# Nanobody substitutions against a Vagococcus DUF3168 protein

Target, a DUF3168 domain-containing protein from Vagococcus (possibly a single domain): MEQVNIKAVIVQLLGEFKTDGTLKQVKTDYPKSWNDFPTAIHRTSSKPYFVDADQKELQTQWHITIELYHNKSLTDIVKRISERFNDVRINLSDKDANTANLRRVILEAEFIVDNTLKIVYEK

Starting nanobody, numbered sequentially along the chain: QVQLQESGGGLVQPGGSLRLSCAASGTFYLILKMGWYRQAPGKERELVASITSSGTTKYAESVEGRFTISRDNVKNTLYLQMNSLKPEDTAMYYCRDFLFDSWGQGTQVTVSS

This is the structural model for those sequences.
Amino acid sequence: MEQVNIKAVIVQLLGEFKTDGTLKQVKTDYPKSWNDFPTAIHRTSSKPYFVDADQKELQTQWHITIELYHNKSLTDIVKRISERFNDVRINLSDKDANTANLRRVILEAEFIVDNTLKIVYEK
Amino acid sequence: QVQLQESGGGLVQPGGSLRLSCAASGTFYLILKMGWYRQAPGKERELVASITSSGTTKYAESVEGRFTISRDNVKNTLYLQMNSLKPEDTAMYYCRDFLFDSWGQGTQVTVSS
Repeated sequence: MEQVNIKAVIVQLLGEFKTDGTLKQVKTDYPKSWNDFPTAIHRTSSKPYFVDADQKELQTQWHITIELYHNKSLTDIVKRISERFNDVRINLSDKDANTANLRRVILEAEFIVDNTLKIVYEK
Repeated sequence: QVQLQESGGGLVQPGGSLRLSCAASGTFYLILKMGWYRQAPGKERELVASITSSGTTKYAESVEGRFTISRDNVKNTLYLQMNSLKPEDTAMYYCRDFLFDSWGQGTQVTVSS
């Protein structure tokens, strides 16, 4: 049985925003230099949540972050991305950017995926 | 991403019933919120009903009490049960996946005496 790959879902979704011009770059690591805006940096991690008697991982807990960087307002971009995750609570935060005059928003979510039904629950 | 195929439309008399289906498939197999929209000739597409993956539903005021949205997450199929149909319900009905903003080709519902 194939587990749901949330990393692949995030890559595809952000890729659509790159193709339509909402995002200039989509990455998993911080760039050496900040030349492209808006840029999204995403990270995902997971751990087993429920495993059955046959050691099949029926539910997986996922944590995702999407960091958005821009030299202009991020309000519309945050809205467009957040609207795609109607089943999932998105926590928004601003954190100090390492580069002056750079705007930064972090979208963060944690949820449980049912690998059989391909749906999400909140913890 | 998700590909959607609607079925179940047709011609029905006022007061009749129809059940629409929307089969969903795709490479990532994750489907969150889905919905049914309709578009009558010369009008804009409007939301009829939506349902989250956890089962929370919403309905347009004009169909509440007459239409029921449901989903079968095992079959990845979305349903719209339409009862007490009125001529005003005549439209092309479309299925939507909100995560990737995907739409089906639509199925025609015609309510006439």

All structures and binding changes here were computed by a model, not measured.

## 1. F28→G

The binder's F28, in CDR1, lay against target A8, V9 and Q12. F28→G diminished predicted binding, so the starting design remained the template. Glycine only grazed target E2 and V9, probably leaving the ring's packing unreplaced.

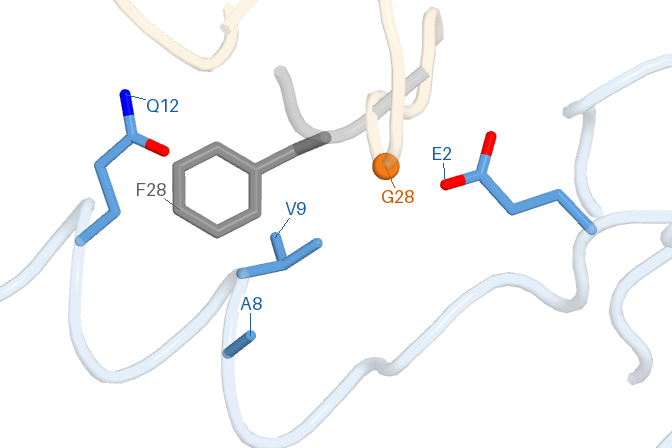
F28→G near target A8, V9 and Q12, with the old side chain gray, the new one orange and target residues blue. Dashes in these pictures mark polar contacts in a single prediction; the text follows the consensus of the predictions, so the two can differ.

## 2. F28→G/L30→I/S54→R

Besides F28, this variant changed L30, which touched target V9 and V120, and CDR2's S54, which had no steady contact. The complex was predicted to be far less stable. No reliable pose emerged, and the three effects could not be separated.

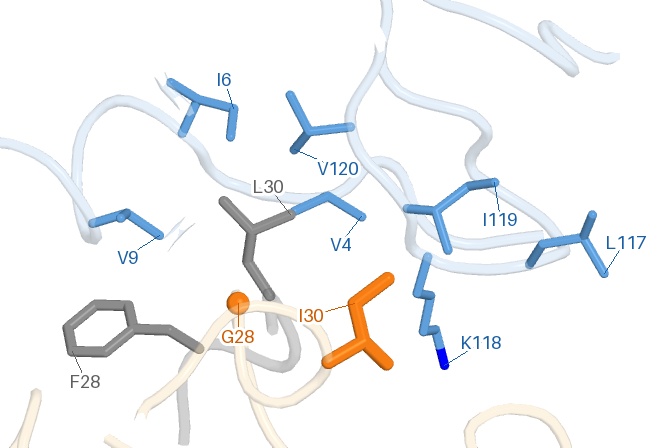
L30→I and F28→G near target V4, V9 and V120.

## 3. F28→I/Y29→N/F100→V

Three aromatics were replaced: F28, Y29 (skimming target K118) and CDR3's F100 (against target V9, Q12 and L13). The result was a much poorer predicted binder that could not be placed confidently. Shrinking two rings on the same target helix may have cost too much packing.

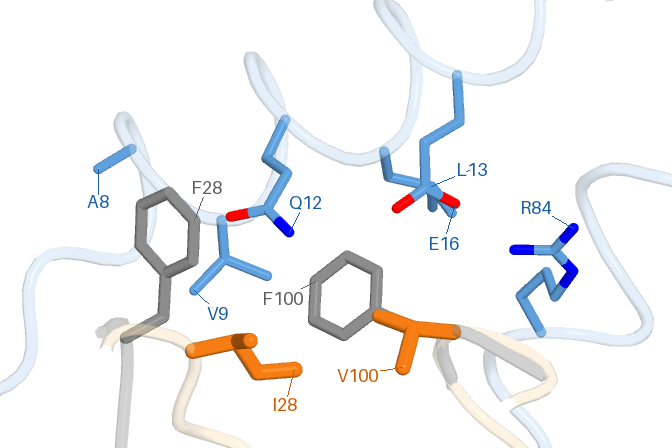
F100→V and F28→I, placed on the template's pose near target V9, Q12 and L13.

## 4. Y29→G/L30→I

Y29 hardly reached target K118, while L30 sat on target V9 and V120. Predicted binding improved, and this became the template.

I30 now packed against target V4, K118 and I119, while G29 made only glancing contacts. The binder's F28 gained a backbone-to-backbone hydrogen bond with target N5, and framework N73 left target I119 for K118, bonding to its backbone. Glycine may have let CDR1 settle differently, though neither substitution was tested alone.

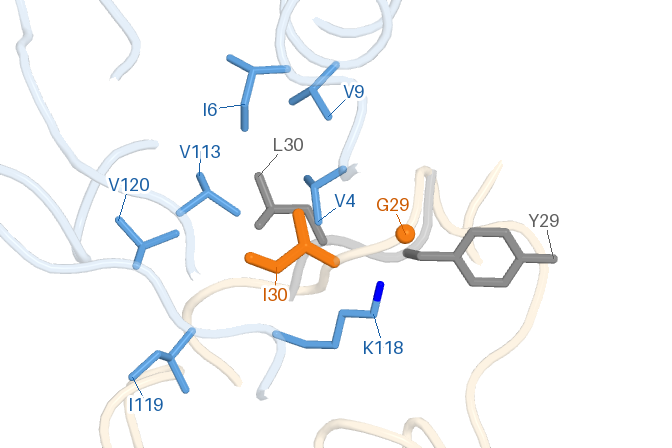
L30→I and Y29→G near target V4, K118 and I119.

## 5. F28→G/I31→L/S53→N

F28 had its helix contacts and new backbone bond, and I31 had no steady partner. S53, in CDR2, hydrogen-bonded to target D87 and the backbone of target V120. The modelled interaction was stronger than the template's, and all three substitutions were carried forward.

N53 kept a backbone bond to target D87, packed against D87, I119 and V120, and bonded to the backbones of both K118 and V120. G28 touched little, L31 made no steady contact, and the binder's L32 picked up target F85. The amide's extra reach was a plausible benefit, but the gain belonged to the trio, which included a substitution that had hurt alone.

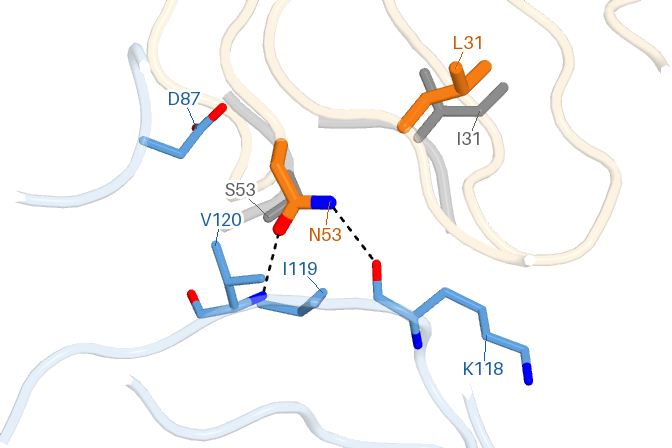
S53→N and I31→L near target D87, K118 and V120.

## 6. G28→H/G29→A/F100→V

Both glycines lightly brushed the target around V4, and F100 rested on target Q12, L13 and E16. Predicted binding went down sharply.

V100 retained only Q12, while H28 and A29 added no firm contact. The binder's K33 and N53 each lost a contact with target D87, although T52 gained one. A smaller side chain at 100 and a stiffer CDR1 could both have contributed.

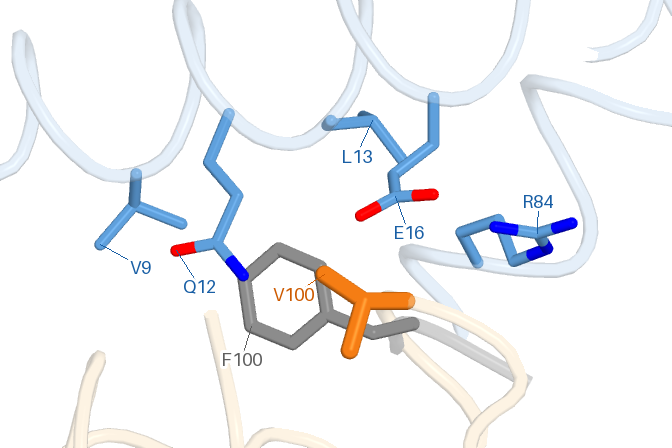
F100→V near target Q12, L13 and E16.

## 7. N53→L/F100→Y

N53 linked target D87 with the K118–V120 strand, and F100 covered the helix at target Q12, L13 and E16. Computed binding was greatly diminished, with no dependable pose. Leucine cannot make the amide's hydrogen bonds, though tyrosine's added hydroxyl may also have mattered.

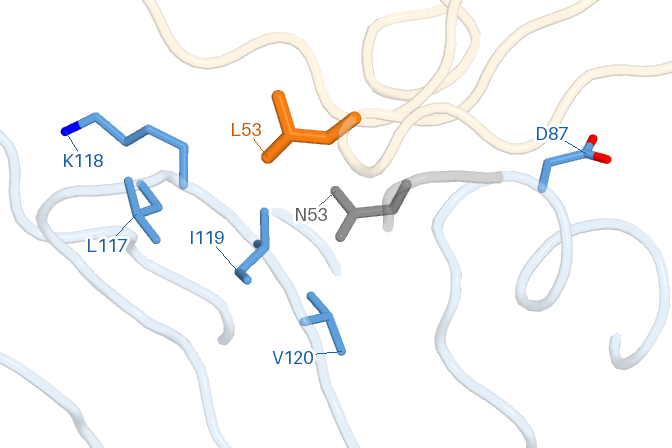
N53→L near target D87, K118 and V120.

## 8. K33→L

K33, in CDR1, packed against target N86 and bonded to D87 through its own backbone. With leucine, the modelled complex was much less stable.

The binder shifted, bringing L33 against target Q12 and costing L32 its packing on target D87. Lysine's long, charged side chain apparently suited this polar loop better and helped set the orientation.

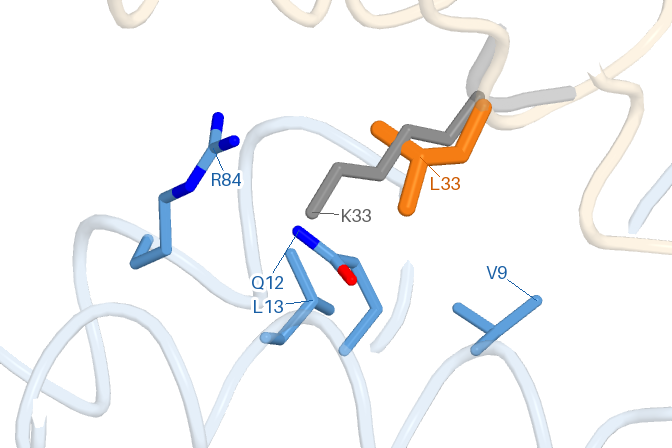
K33→L near target Q12 and R84, with the old binder laid onto the new pose.

## 9. T52→N/L99→Y

T52 was only just in reach of target D87. L99, in CDR3, packed on target R84 and made a backbone hydrogen bond to it. The pair made a far poorer predicted binder, with no trustworthy pose. A hydroxyl near the nonpolar target L13 and F85 may have been costly, but T52→N could equally have been responsible.

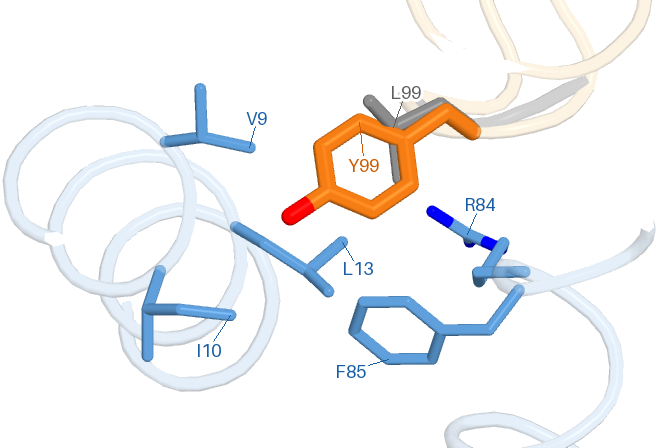
L99→Y, placed on the template's pose near target L13, R84 and F85.

## 10. N53→D

N53 sat against target D87 and bonded to the backbones of target K118 and V120. Predicted binding worsened severely, and the pose became uncertain. Aspartate has nearly the same shape, so the likely problems were the missing hydrogen-bond donor and a negative charge beside target D87.

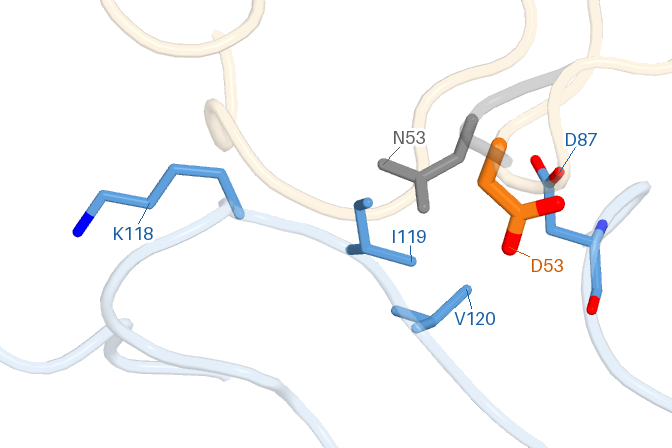
N53→D, placed on the template's pose near target D87, K118 and V120.

## 11. G29→L

G29 only skimmed target V4 and K118. With leucine, the computed interaction was far weaker than the template's.

L29 made no firmer contact, but its neighbors rearranged. I30 traded target K118 for V113 and V120, and N53 lost its bond to target K118 and its packing on V120. This suggested that glycine mattered for loop shape.

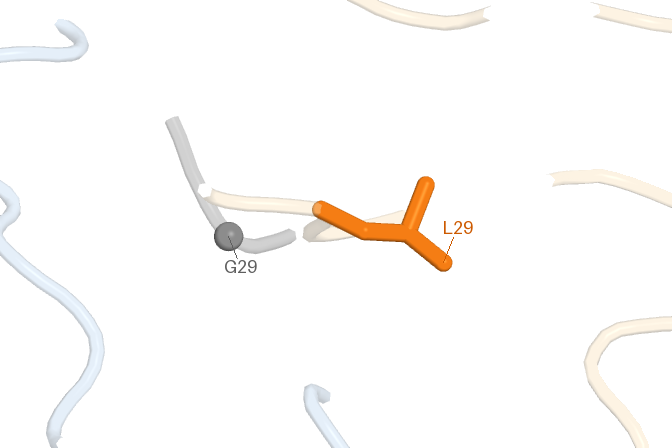
G29→L, with no target residue close enough to be drawn.

## 12. G28→F

G28 made faint contacts with target V4, N5 and V9, and this substitution restored the original ring. Predicted binding fell steeply, leaving no credible pose.

Phenylalanine had beaten glycine in the starting design, so the preference had reversed. The remodelled binder may have needed glycine's flexibility or small size, although contacts could not establish why.

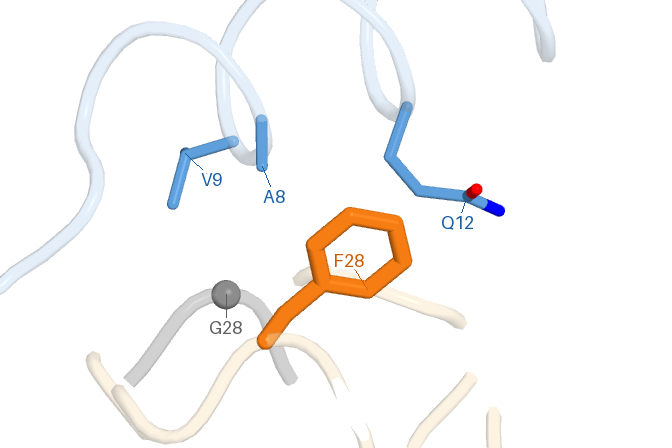
G28→F near target A8, V9 and Q12.

## 13. L99→N

L99 lay against target R84 and bonded to it through the backbone. Asparagine greatly diminished modelled binding, and no pose was convincing. The backbone bond was still chemically possible, which pointed to a polar side chain being unwelcome near target V9, L13 and F85.

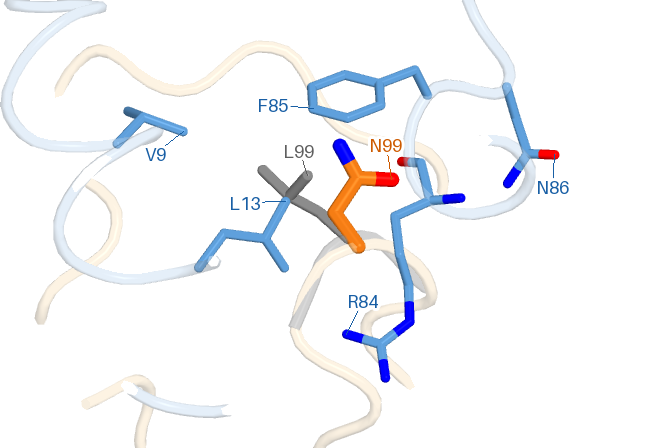
L99→N, placed on the template's pose near target L13, R84 and F85.

## 14. G29→V/N53→S

G29 grazed target V4 and K118, while N53 bridged target D87 and the strand. The complex was predicted to be far less stable.

S53 bonded to target D87 and V120 but not K118. V29 hardly touched the target, I30 lost target V4 and K118, and N73 lost its bond to K118. New packing by the binder's L31 and T52 evidently did not compensate. Since leucine at 29 had hurt alone, serine could not be singled out.

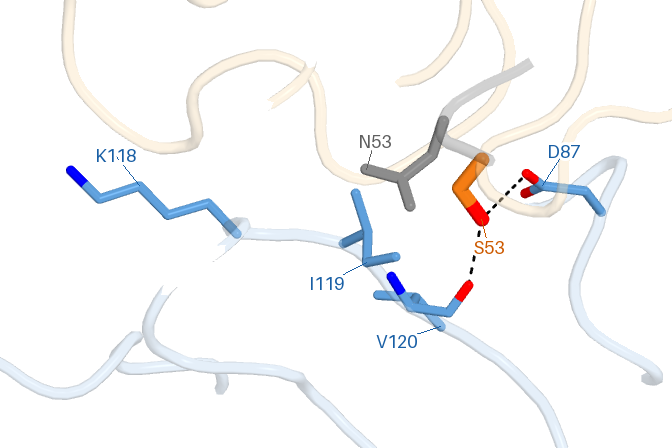
N53→S near target D87, K118 and V120.

## 15. S54→R

S54 made only marginal contact with target D87. Arginine gave a better predicted binder, which became the template.

R54 hydrogen-bonded to the backbone of target V120. Its length probably let it reach the strand, and its charge may have suited nearby target D87. The same substitution had been part of variant 2, whose result concealed this potential.

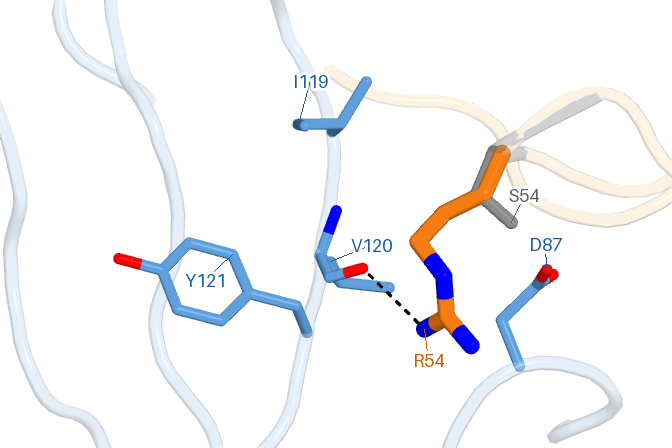
S54→R near target D87, V120 and Y121.

## 16. L99→F

L99 still packed on target R84 and made its backbone bond. Predicted binding improved with phenylalanine, which was kept.

F99 preserved both contacts and extended onto target V9, L13 and F85. The binder's G26 gained a backbone bond to target Q12 and R54 packed on target Y121, while L32 and V74 lost target F85 and L117, respectively. A larger, wholly nonpolar ring probably filled this hydrophobic patch better, consistent with the poor showing of the asparagine and tyrosine variants.

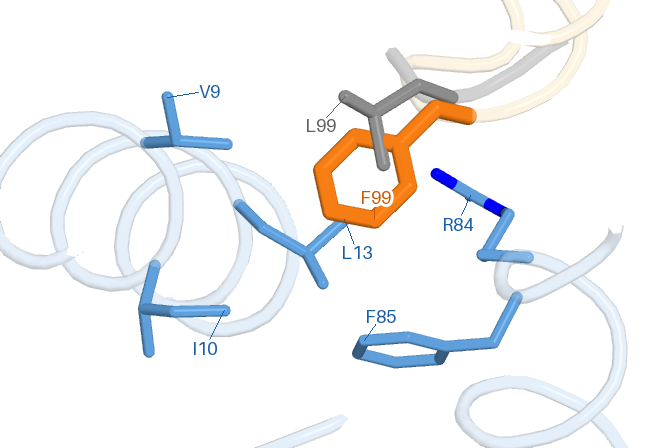
L99→F near target V9, L13, R84 and F85.

## What this target wants

Variant 16 was the best overall, with a confidently modelled interface and far better predicted binding than the start. It carried F28→G/Y29→G/L30→I/I31→L/S53→N/S54→R/L99→F.

Final sequence: QVQLQESGGGLVQPGGSLRLSCAASGTGGILLKMGWYRQAPGKERELVASITNRGTTKYAESVEGRFTISRDNVKNTLYLQMNSLKPEDTAMYYCRDFFFDSWGQGTQVTVSS

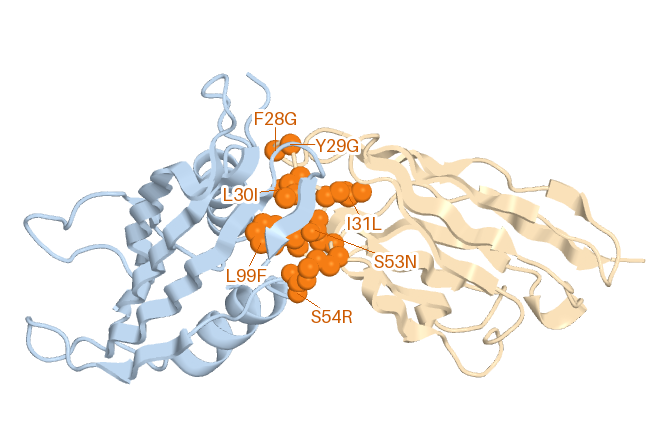
The final complex, with the target pale blue, the binder pale orange and changed side chains as orange spheres.

The predictions favored nonpolar rings at binder positions 99 and 100, covering target V9, Q12, L13, R84 and F85. The evidence for F100 was less direct, since it was never changed alone.

At target D87 and the K118–Y121 strand, they favored hydrogen-bond donors: a neutral amide at binder position 53 and a long, basic side chain at 54, supported by N73. In CDR1, the binder's I30 and L32 supplied hydrophobic packing, K33 lay against target N86, and glycines at 28 and 29 apparently let the loop fit.

The predictions argued against an acid at 53, a polar side chain at 99, leucine at 33, and bulk at 28 or 29 once the loop had been remodelled.